The target is a limonene-1,2-epoxide hydrolase domain-containing protein from Pseudomonadota.

Target sequence: MTRAPFDIIREFLDAWSTGPEPLEKAIRDLFRADTEWINMGLSKTVGPDQALAMGAKFEAAMGYAKITVETLHIAANGNVVLTERMDRLIAADGREIGAFALAGIFELDHDGKLIRWRDYTDPSAVAAIRGH

Starting antibody Fv, numbered sequentially along each chain: VH: QVQLVQSGAEVKKPGASVKVSCKASGYTFKTYAMEWVRQAPRQGLEWMGEIGVSRVPLRLNQKFKDRVTMTRDTSTSTVYMELSSLRSEDTAVYYCARDTGFSGFFYWGQGTLVTVSS VL: DIVMTQTPLSLSVTPGQPASISCRSSQSLEELFGFKLLYWYLHKPGQPPQLLIYEVSNRASGVPDRFSGSGSGTDFTLKISRVEAEDVGVYYCMQYLADPLTFGGGTKVEIK

The predicted pose of the binder on its target:
Amino acid sequence: MTRAPFDIIREFLDAWSTGPEPLEKAIRDLFRADTEWINMGLSKTVGPDQALAMGAKFEAAMGYAKITVETLHIAANGNVVLTERMDRLIAADGREIGAFALAGIFELDHDGKLIRWRDYTDPSAVAAIRGH
Amino acid sequence: QVQLVQSGAEVKKPGASVKVSCKASGYTFKTYAMEWVRQAPRQGLEWMGEIGVSRVPLRLNQKFKDRVTMTRDTSTSTVYMELSSLRSEDTAVYYCARDTGFSGFFYWGQGTLVTVSS
Amino acid sequence: DIVMTQTPLSLSVTPGQPASISCRSSQSLEELFGFKLLYWYLHKPGQPPQLLIYEVSNRASGVPDRFSGSGSGTDFTLKISRVEAEDVGVYYCMQYLADPLTFGGGTKVEIK
Repeated sequence: MTRAPFDIIREFLDAWSTGPEPLEKAIRDLFRADTEWINMGLSKTVGPDQALAMGAKFEAAMGYAKITVETLHIAANGNVVLTERMDRLIAADGREIGAFALAGIFELDHDGKLIRWRDYTDPSAVAAIRGH
Repeated sequence: QVQLVQSGAEVKKPGASVKVSCKASGYTFKTYAMEWVRQAPRQGLEWMGEIGVSRVPLRLNQKFKDRVTMTRDTSTSTVYMELSSLRSEDTAVYYCARDTGFSGFFYWGQGTLVTVSS
Repeated sequence: DIVMTQTPLSLSVTPGQPASISCRSSQSLEELFGFKLLYWYLHKPGQPPQLLIYEVSNRASGVPDRFSGSGSGTDFTLKISRVEAEDVGVYYCMQYLADPLTFGGGTKVEIK
């Protein structure tokens, strides 16, 4: 039985808060080799390898130990899942380095794999966190 | 403080393999990726690839994908680059370098000359 | 691959004179989360490469202020306000936007 797109994406987002190895597995399980992950106006990756590499570079640049994802609202229309989230960068000592308010769109194929993920945020929030 | 110390020069025959080591000190080894860059005689710099942190797969220049392997040993803070099926055009100085999250390659090893000749 | 084209291929400079090196990318180097993905290195004889400039215009630690970088899009410039004997070597630009990471072909700087 195929899981509902809503549940697929909610579980994926929850995995982000559990740590780097569960997150890696979640990305590899959901992403196809050609999955596009787009942070609008900020970045784009294709496939799970690029996504993981980008994450590691951003982590090193910003000095966080994990990202937590708070899903504020989530809704599905067929294989498209829409979210409003607060994603937070958390230092090793638990201090919040910064936060992004995001709207995100997830497009799934009929097998529940991710075709495309587009996140929309205020670009100035990235500049503020970098300057911290 | 940060130091990258590479293994010594090597002379190899065509068809052989070479494994170059890069021992890191002065920082938290597992936190940062390591880059490999080479320079053949009278040539420019050429990026070979990167071995990332444990959760990240190798990023390899496709020119070398089938012939290069990179590994790490966290217990000795050492990264290895192995290039197989050596050809004369692989004669070069091979460098390891550390990147710090888009800051560029600030720390470099001293270089390892690999000479491939019959 | 993003091709990085440097001009000139070589410079012969009287000590104390300025030098300017151009680097042009085959496609625009878009910012990535505000990171400007263009870098300059100096490769002096007998030494490993040395990072001079990161993110287009920021001098690396220990780099004299006679070195400056600028540019955007596809066009980038490294300037040396007064060339000194210790500046001899080959200068490379590098892009970090797309794999494979690629260097320019190099610009050799010599003292005449």

None of these antibodies has been made or assayed; structures and binding outcomes alike are computed.

## Trial 1: heavy-chain 33 and 101

With leucine in place of heavy-chain Ala33 and alanine in place of heavy-chain Gly101, the antibody is predicted to grip the target worse. Ala33 has no lasting target contact, while Gly101 grazes target Lys57, Ala60 and Ala61. Both mutations add bulk, so crowding is possible, but the variant cannot be placed reliably on the target. The starting design remains the parent sequence.

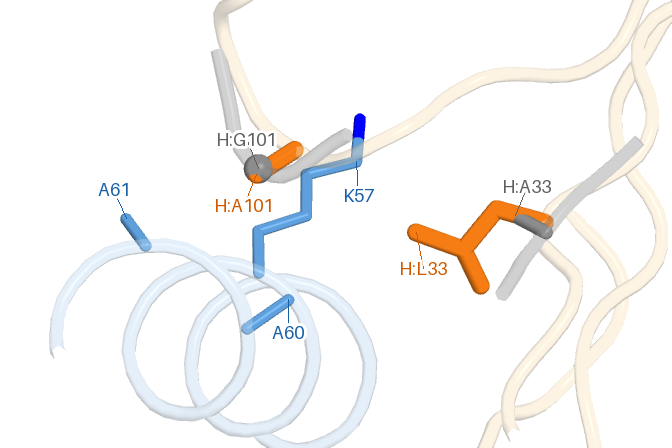
Alanine in place of heavy-chain Gly101 and leucine in place of heavy-chain Ala33, with old side chains gray, new ones orange, and target Lys57, Ala60 and Ala61 blue. These views use one predicted model apiece and draw its polar contacts as dashes; the description keeps to bonds found in a majority of the models.

## Trial 2: heavy-chain 100, light-chain 34

The double mutation, arginine in place of heavy-chain Thr100 and glutamine in place of light-chain Gly34, boosts predicted affinity. The arginine brushes target Ala60, where threonine makes no stable contact. The glutamine keeps glycine's backbone hydrogen bond to target Arg130, rests against target Val126, and hydrogen-bonds to the target backbone at Pro123 and Ala127. Its amide plausibly suits this stretch of main chain, although neither mutation is tried alone. Both enter the parent sequence.

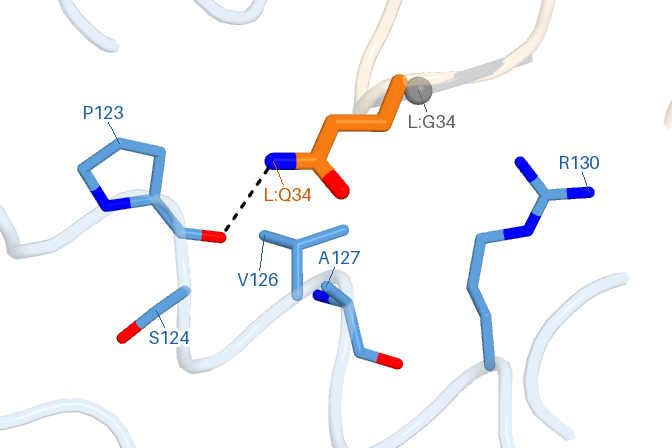
Glutamine in place of light-chain Gly34, with target Pro123, Val126, Ala127 and Arg130.

## Trial 3: three glutamates

With the parent sequence as the baseline, glutamate in place of each of heavy-chain Arg59, heavy-chain Phe102 and light-chain Tyr96 sharply lowers computed affinity. In the parent, both aromatic rings lie against target Lys57, and the tyrosine also hydrogen-bonds to it. Arg59 holds a like charge nearby, so acids might seem suitable. No dependable complex emerges, however. The lysine already has acidic partners in heavy-chain Glu50 and Asp99, and more acids may repel these while uncovering its hydrocarbon stem.

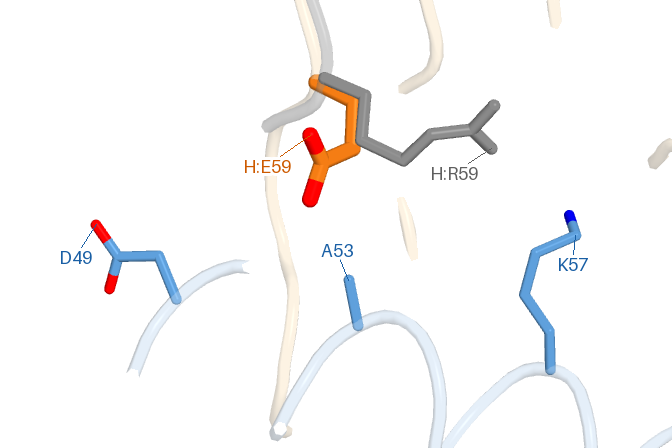
Glutamate in place of heavy-chain Arg59, laid onto the parent pose, with target Asp49, Ala53 and Lys57.

## Trial 4: heavy-chain 56, 100 and 102

The heavy-chain variant with leucine in place of Val56, isoleucine in place of Arg100 and leucine in place of Phe102 is expected to bind much more weakly than the parent sequence. Val56 sits against target Ala53 and Ala56, Arg100 skims target Ala60, and Phe102 covers target Lys57. The new contacts are uncertain, but the result suggests that hydrophobic character cannot substitute for shape.

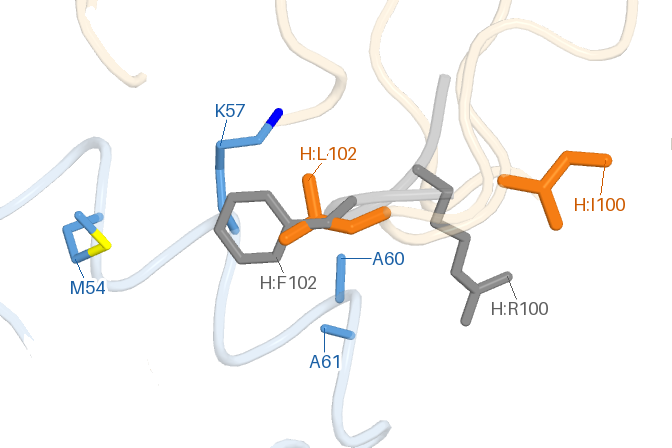
Leucine in place of heavy-chain Phe102 and isoleucine in place of heavy-chain Arg100, laid onto the parent pose, with target Met54, Lys57, Ala60 and Ala61.

## Trial 5: heavy-chain 102 and 105, light-chain 34

The predicted effect of leucine in place of heavy-chain Phe102, methionine in place of heavy-chain Phe105 and phenylalanine in place of light-chain Gln34 is strongly negative. The mutations remove a ring from target Lys57 and the amide that bonds to the target backbone. Phe105 has no persistent target contact, so its role may be indirect. Without a trustworthy model of the complex, the loss cannot be traced further.

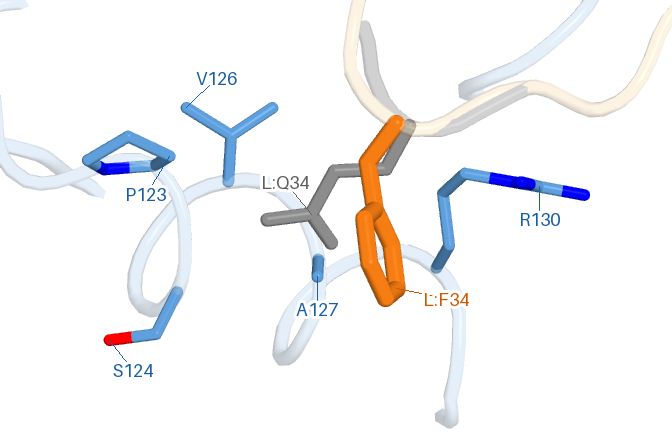
Phenylalanine in place of light-chain Gln34, with target Pro123, Val126, Ala127 and Arg130.

## Trial 6: heavy-chain 102, light-chain 96

With arginine in place of heavy-chain Phe102 and tryptophan in place of light-chain Tyr96, the modelled grip on the target is weaker. The antibody shifts, and both positions leave target Lys57. Trp96 settles on target Ala60 and Ala61. Arg102 hydrogen-bonds to the target backbone at Ala61, Ala127 and Ile129, but approaches the like charge of target Arg130. Heavy-chain Glu50 and Asp99 lose their salt bridges to the lysine, and heavy-chain Pro57 leaves target Asp49. The new contacts apparently fail to repay these losses.

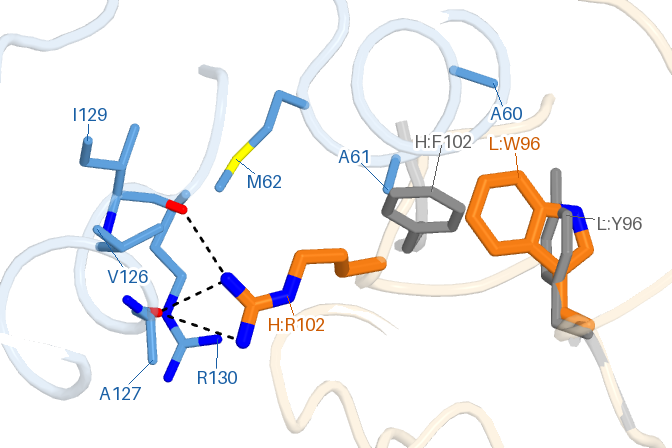
Arginine in place of heavy-chain Phe102 and tryptophan in place of light-chain Tyr96, with the parent laid onto the new pose beside target Ala60, Ala61, Ala127, Ile129 and Arg130.

## Trial 7: heavy-chain 102, light-chain 32 and 96

The triple mutation, leucine in place of both heavy-chain Phe102 and light-chain Tyr96 with aspartate in place of light-chain Leu32, severely compromises predicted affinity. No binding geometry is established. Judging from the parent, target Lys57 would lose its aromatic neighbours and the tyrosine's hydrogen bond. A charge would also arrive where Leu32 meets target Ser43 and Met54, probably at a cost in desolvation.

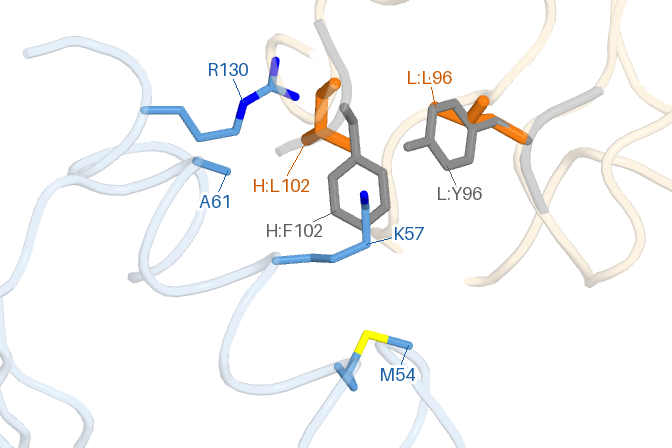
Leucine in place of heavy-chain Phe102 and light-chain Tyr96, laid onto the parent pose, with target Met54, Lys57, Ala61 and Arg130.

## Trial 8: heavy-chain 31 and 55, light-chain 33

Relative to the parent sequence, lysine in place of heavy-chain Thr31, phenylalanine in place of heavy-chain Arg55 and leucine in place of light-chain Phe33 together raise computed affinity. Position 55 trades salt bridges with target Glu21 and Glu24 for packing against target Glu24 and Leu52, and its backbone hydrogen-bonds to target Arg28. Exposed salt bridges often contribute little, so covering nonpolar surface may be the better bargain.

Leu33 gives up target Asn39 and Val126 but retains target Leu42, Ser43, Met54 and Phe58, including the main-chain hydrogen bond with Leu42. Lys31, unlike threonine, just reaches target Ala60, which heavy-chain Tyr32 now leans on. Light-chain Gln34 gains target Leu42 and Ser124, while light-chain Phe35 loses target Met62. The three mutations share the credit and join the parent sequence.

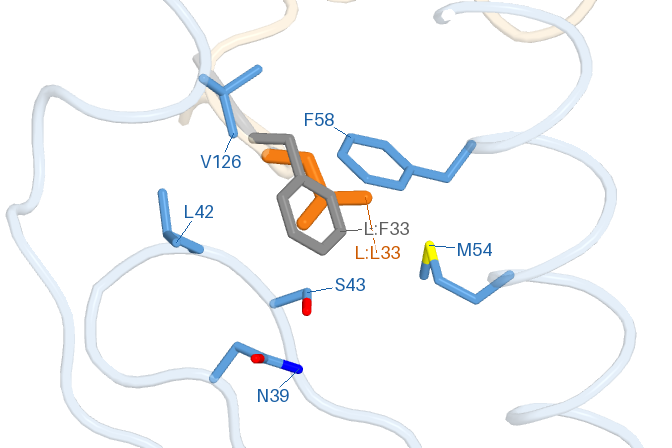
Leucine in place of light-chain Phe33, with target Asn39, Leu42, Ser43, Met54, Phe58 and Val126.

## Trial 9: heavy-chain 31 and 59, light-chain 35

The variant with asparagine in place of heavy-chain Lys31, tryptophan in place of heavy-chain Arg59 and glutamate in place of light-chain Phe35 is expected to show far weaker binding than the parent sequence. Lys31 is peripheral and Arg59 lies near target Lys57, whereas Phe35 fits against target Phe58, Ala61 and Arg130. Glutamate could in principle pair with that arginine but would poorly match its nonpolar neighbours. The variant's placement is too uncertain to confirm this.

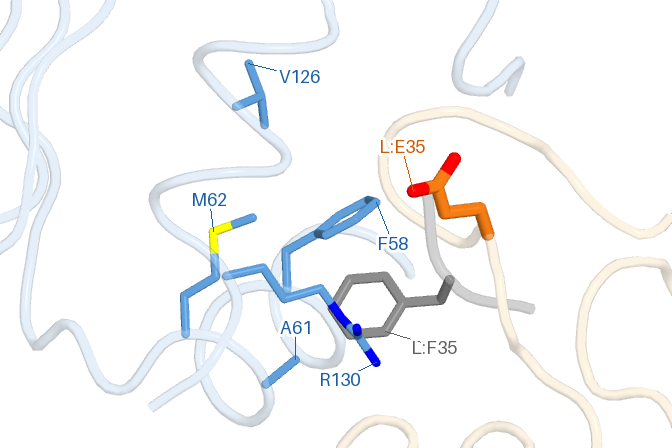
Glutamate in place of light-chain Phe35, with target Phe58, Ala61 and Arg130.

## Trial 10: heavy-chain 53, 57 and 101

In the heavy chain, tryptophan in place of Val53, histidine in place of Pro57 and glutamine in place of Gly101 have a markedly negative effect on predicted binding. Val53 lightly touches target Ala56, Pro57 rests on target Asp49, and Gly101 skirts the helix bearing target Lys57. No convincing complex results. Larger residues may not fit, and replacing proline and glycine may also reshape the loops.

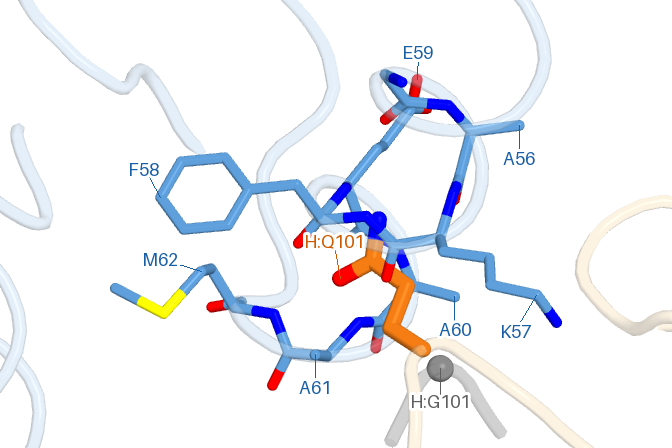
Glutamine in place of heavy-chain Gly101, laid onto the parent pose, with target residues Gly55 through Met62.

## Trial 11: heavy-chain 55, light-chain 32 and 34

With proline in place of heavy-chain Phe55, isoleucine in place of light-chain Leu32 and glycine in place of light-chain Gln34, the antibody is predicted to grip the target much worse. Pro55 keeps target Glu24 but loses target Leu52 and the backbone bond to target Arg28. Ile32 holds target Met54 but not Ser43, and Gly34 retains only its backbone bond to target Arg130. Heavy-chain Tyr32 and light-chain Phe35 also lose packing. New contacts from heavy-chain Arg100 and Gly101 seem insufficient compensation.

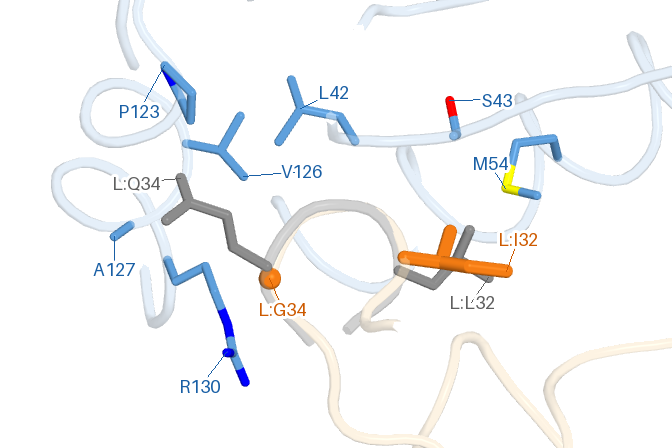
Glycine in place of light-chain Gln34 and isoleucine in place of light-chain Leu32, with target Ser43, Met54, Val126 and Arg130.

## Trial 12: heavy-chain 103, light-chain 32 and 34

The combined mutation, leucine in place of heavy-chain Ser103, isoleucine in place of light-chain Leu32 and glycine in place of light-chain Gln34, boosts modelled affinity. Positions 32 and 34 shed the same contacts as in the preceding trial. Leu103, however, reaches target Ala61, a nonpolar partner that serine leaves unused. Heavy-chain Phe102 extends onto target Met54 and Phe58, and heavy-chain Lys31 forms a salt bridge with target Glu59.

Since the two trials share their light-chain mutations, the contrast lies in gaining Leu103, keeping heavy-chain Phe55, or both. It also suggests that the glutamine's hydrogen bonds are dispensable here. All three mutations pass into the parent sequence.

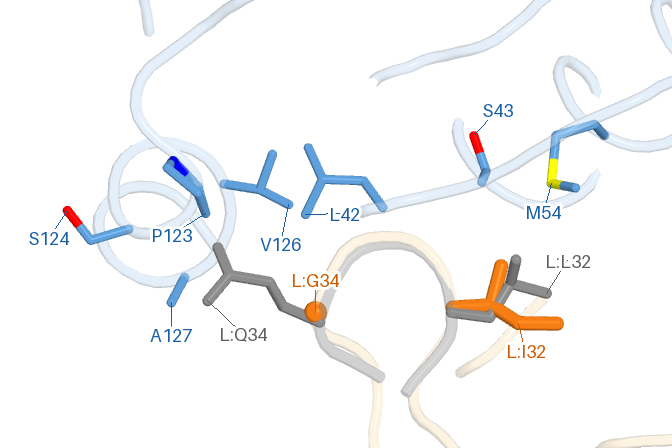
Glycine in place of light-chain Gln34 and isoleucine in place of light-chain Leu32, with target Leu42, Ser43, Met54, Ser124 and Val126.

## Trial 13: heavy-chain 59 and 101, light-chain 33

Against the parent sequence, valine in place of heavy-chain Arg59 with tyrosine in place of both heavy-chain Gly101 and light-chain Leu33 greatly lowers predicted affinity. Locally the changes look attractive. Valine removes the like charge near target Lys57, Tyr101 lies against target Lys57 and Ala60, and Tyr33 adds a hydrogen bond to target Ser43. The cost may lie elsewhere in the heavy chain: Glu50 loses its salt bridge to target Lys57, Phe55 its bond to target Arg28, and Tyr32 its contact with target Ala60.

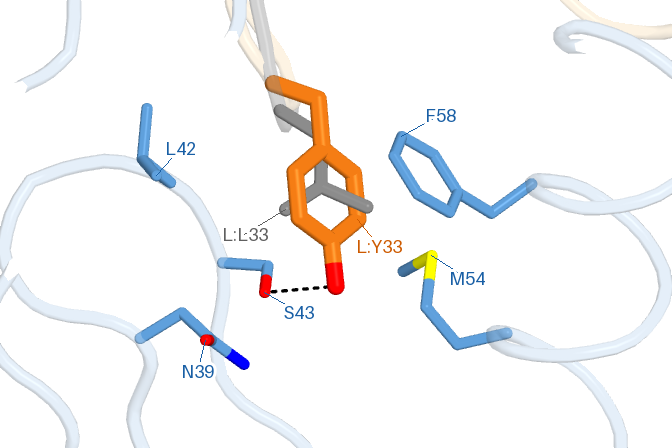
Tyrosine in place of light-chain Leu33, with target Leu42, Ser43, Met54 and Phe58.

## Trial 14: heavy-chain 50 and 102

The computed effect of tyrosine in place of heavy-chain Glu50 and histidine in place of heavy-chain Phe102 on binding is strongly negative. Tyrosine cannot reproduce the salt bridge to target Lys57, and histidine is a smaller, more polar cover for target Met54, Lys57 and Phe58. Either could be responsible, and the bound arrangement is unresolved.

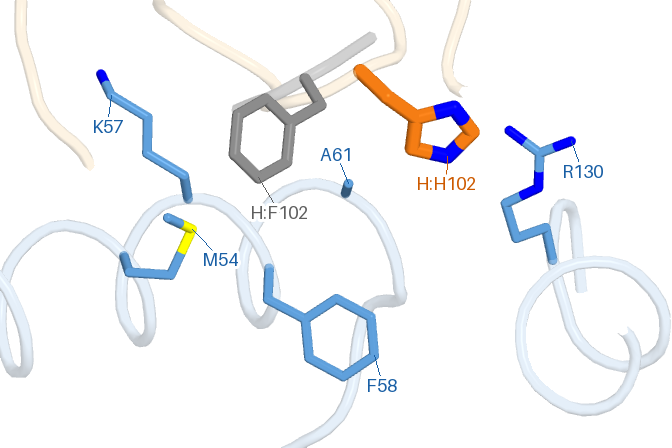
Histidine in place of heavy-chain Phe102, laid onto the parent pose, with target Met54, Lys57 and Phe58.

## Trial 15: light-chain 34 and 35

The light-chain variant with tryptophan in place of Gly34 and glutamate in place of Phe35 is expected to bind far more weakly than the parent sequence. Glu35 abandons the ring's contacts with target Phe58, Ala61 and Arg130. Trp34 lies against target Met54, Phe58 and Arg130 but lacks glycine's backbone hydrogen bond. It may also displace its neighbours, since light-chain Ile32 and Leu33 lose target Met54 and heavy-chain Phe102 loses target Phe58.

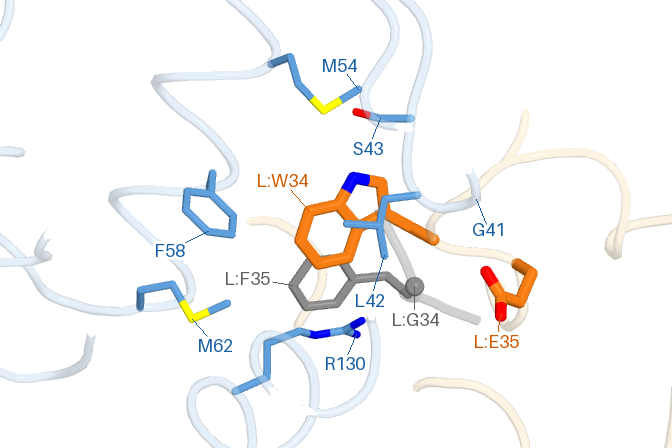
Tryptophan in place of light-chain Gly34 and glutamate in place of light-chain Phe35, with the parent laid onto the new pose beside target Met54, Phe58 and Arg130.

## What the target favors

The best design comes from trial 12 and is predicted to bind far better than the starting antibody, through a confidently modelled interface. It carries heavy-chain Lys31, Phe55, Arg100 and Leu103 and light-chain Ile32 and Leu33, with light-chain position 34 back at glycine.

Final sequence: VH: QVQLVQSGAEVKKPGASVKVSCKASGYTFKKYAMEWVRQAPRQGLEWMGEIGVSFVPLRLNQKFKDRVTMTRDTSTSTVYMELSSLRSEDTAVYYCARDRGFLGFFYWGQGTLVTVSS VL: DIVMTQTPLSLSVTPGQPASISCRSSQSLEEILGFKLLYWYLHKPGQPPQLLIYEVSNRASGVPDRFSGSGSGTDFTLKISRVEAEDVGVYYCMQYLADPLTFGGGTKVEIK

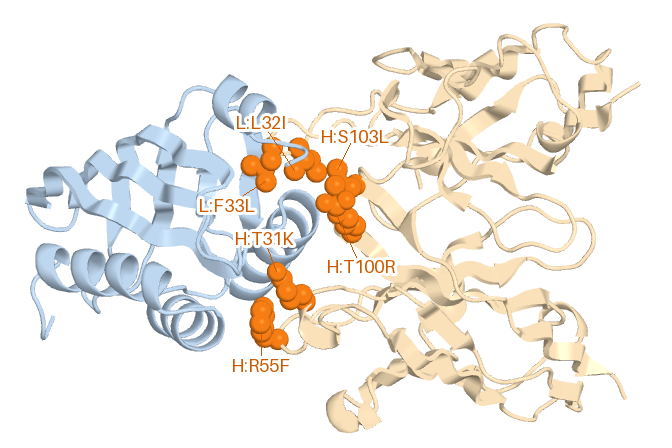
The final complex, with the target pale blue, the antibody pale orange, and side chains that differ from the start as orange spheres.

The predictions favor surrounding target Lys57 with acids for its charge, heavy-chain Glu50 and Asp99, and aromatic rings for its stem, heavy-chain Phe102 and light-chain Tyr96. For target Met54, Phe58 and Ala61, they favor nonpolar side chains at light-chain 32, 33 and 35 and heavy-chain 103. Target Arg130 pairs with light-chain Glu55 and the backbone of light-chain 34, where glycine and glutamine both appear in improved designs. Further out, the favored design sets heavy-chain Phe55 against target Glu24 and Leu52, and heavy-chain Lys31 beside target Glu59.

The predictions disfavor designs that replace the rings around target Lys57, enlarge heavy-chain Gly101, or put acids at light-chain 32 or 35 or an aromatic residue at light-chain 34. No variant lacking heavy-chain Arg59 improves, despite its apparent charge conflict. Because every trial combines mutations, these preferences remain inferences, but they favor adding contacts only where the salt bridges to target Lys57 and the packing around it survive.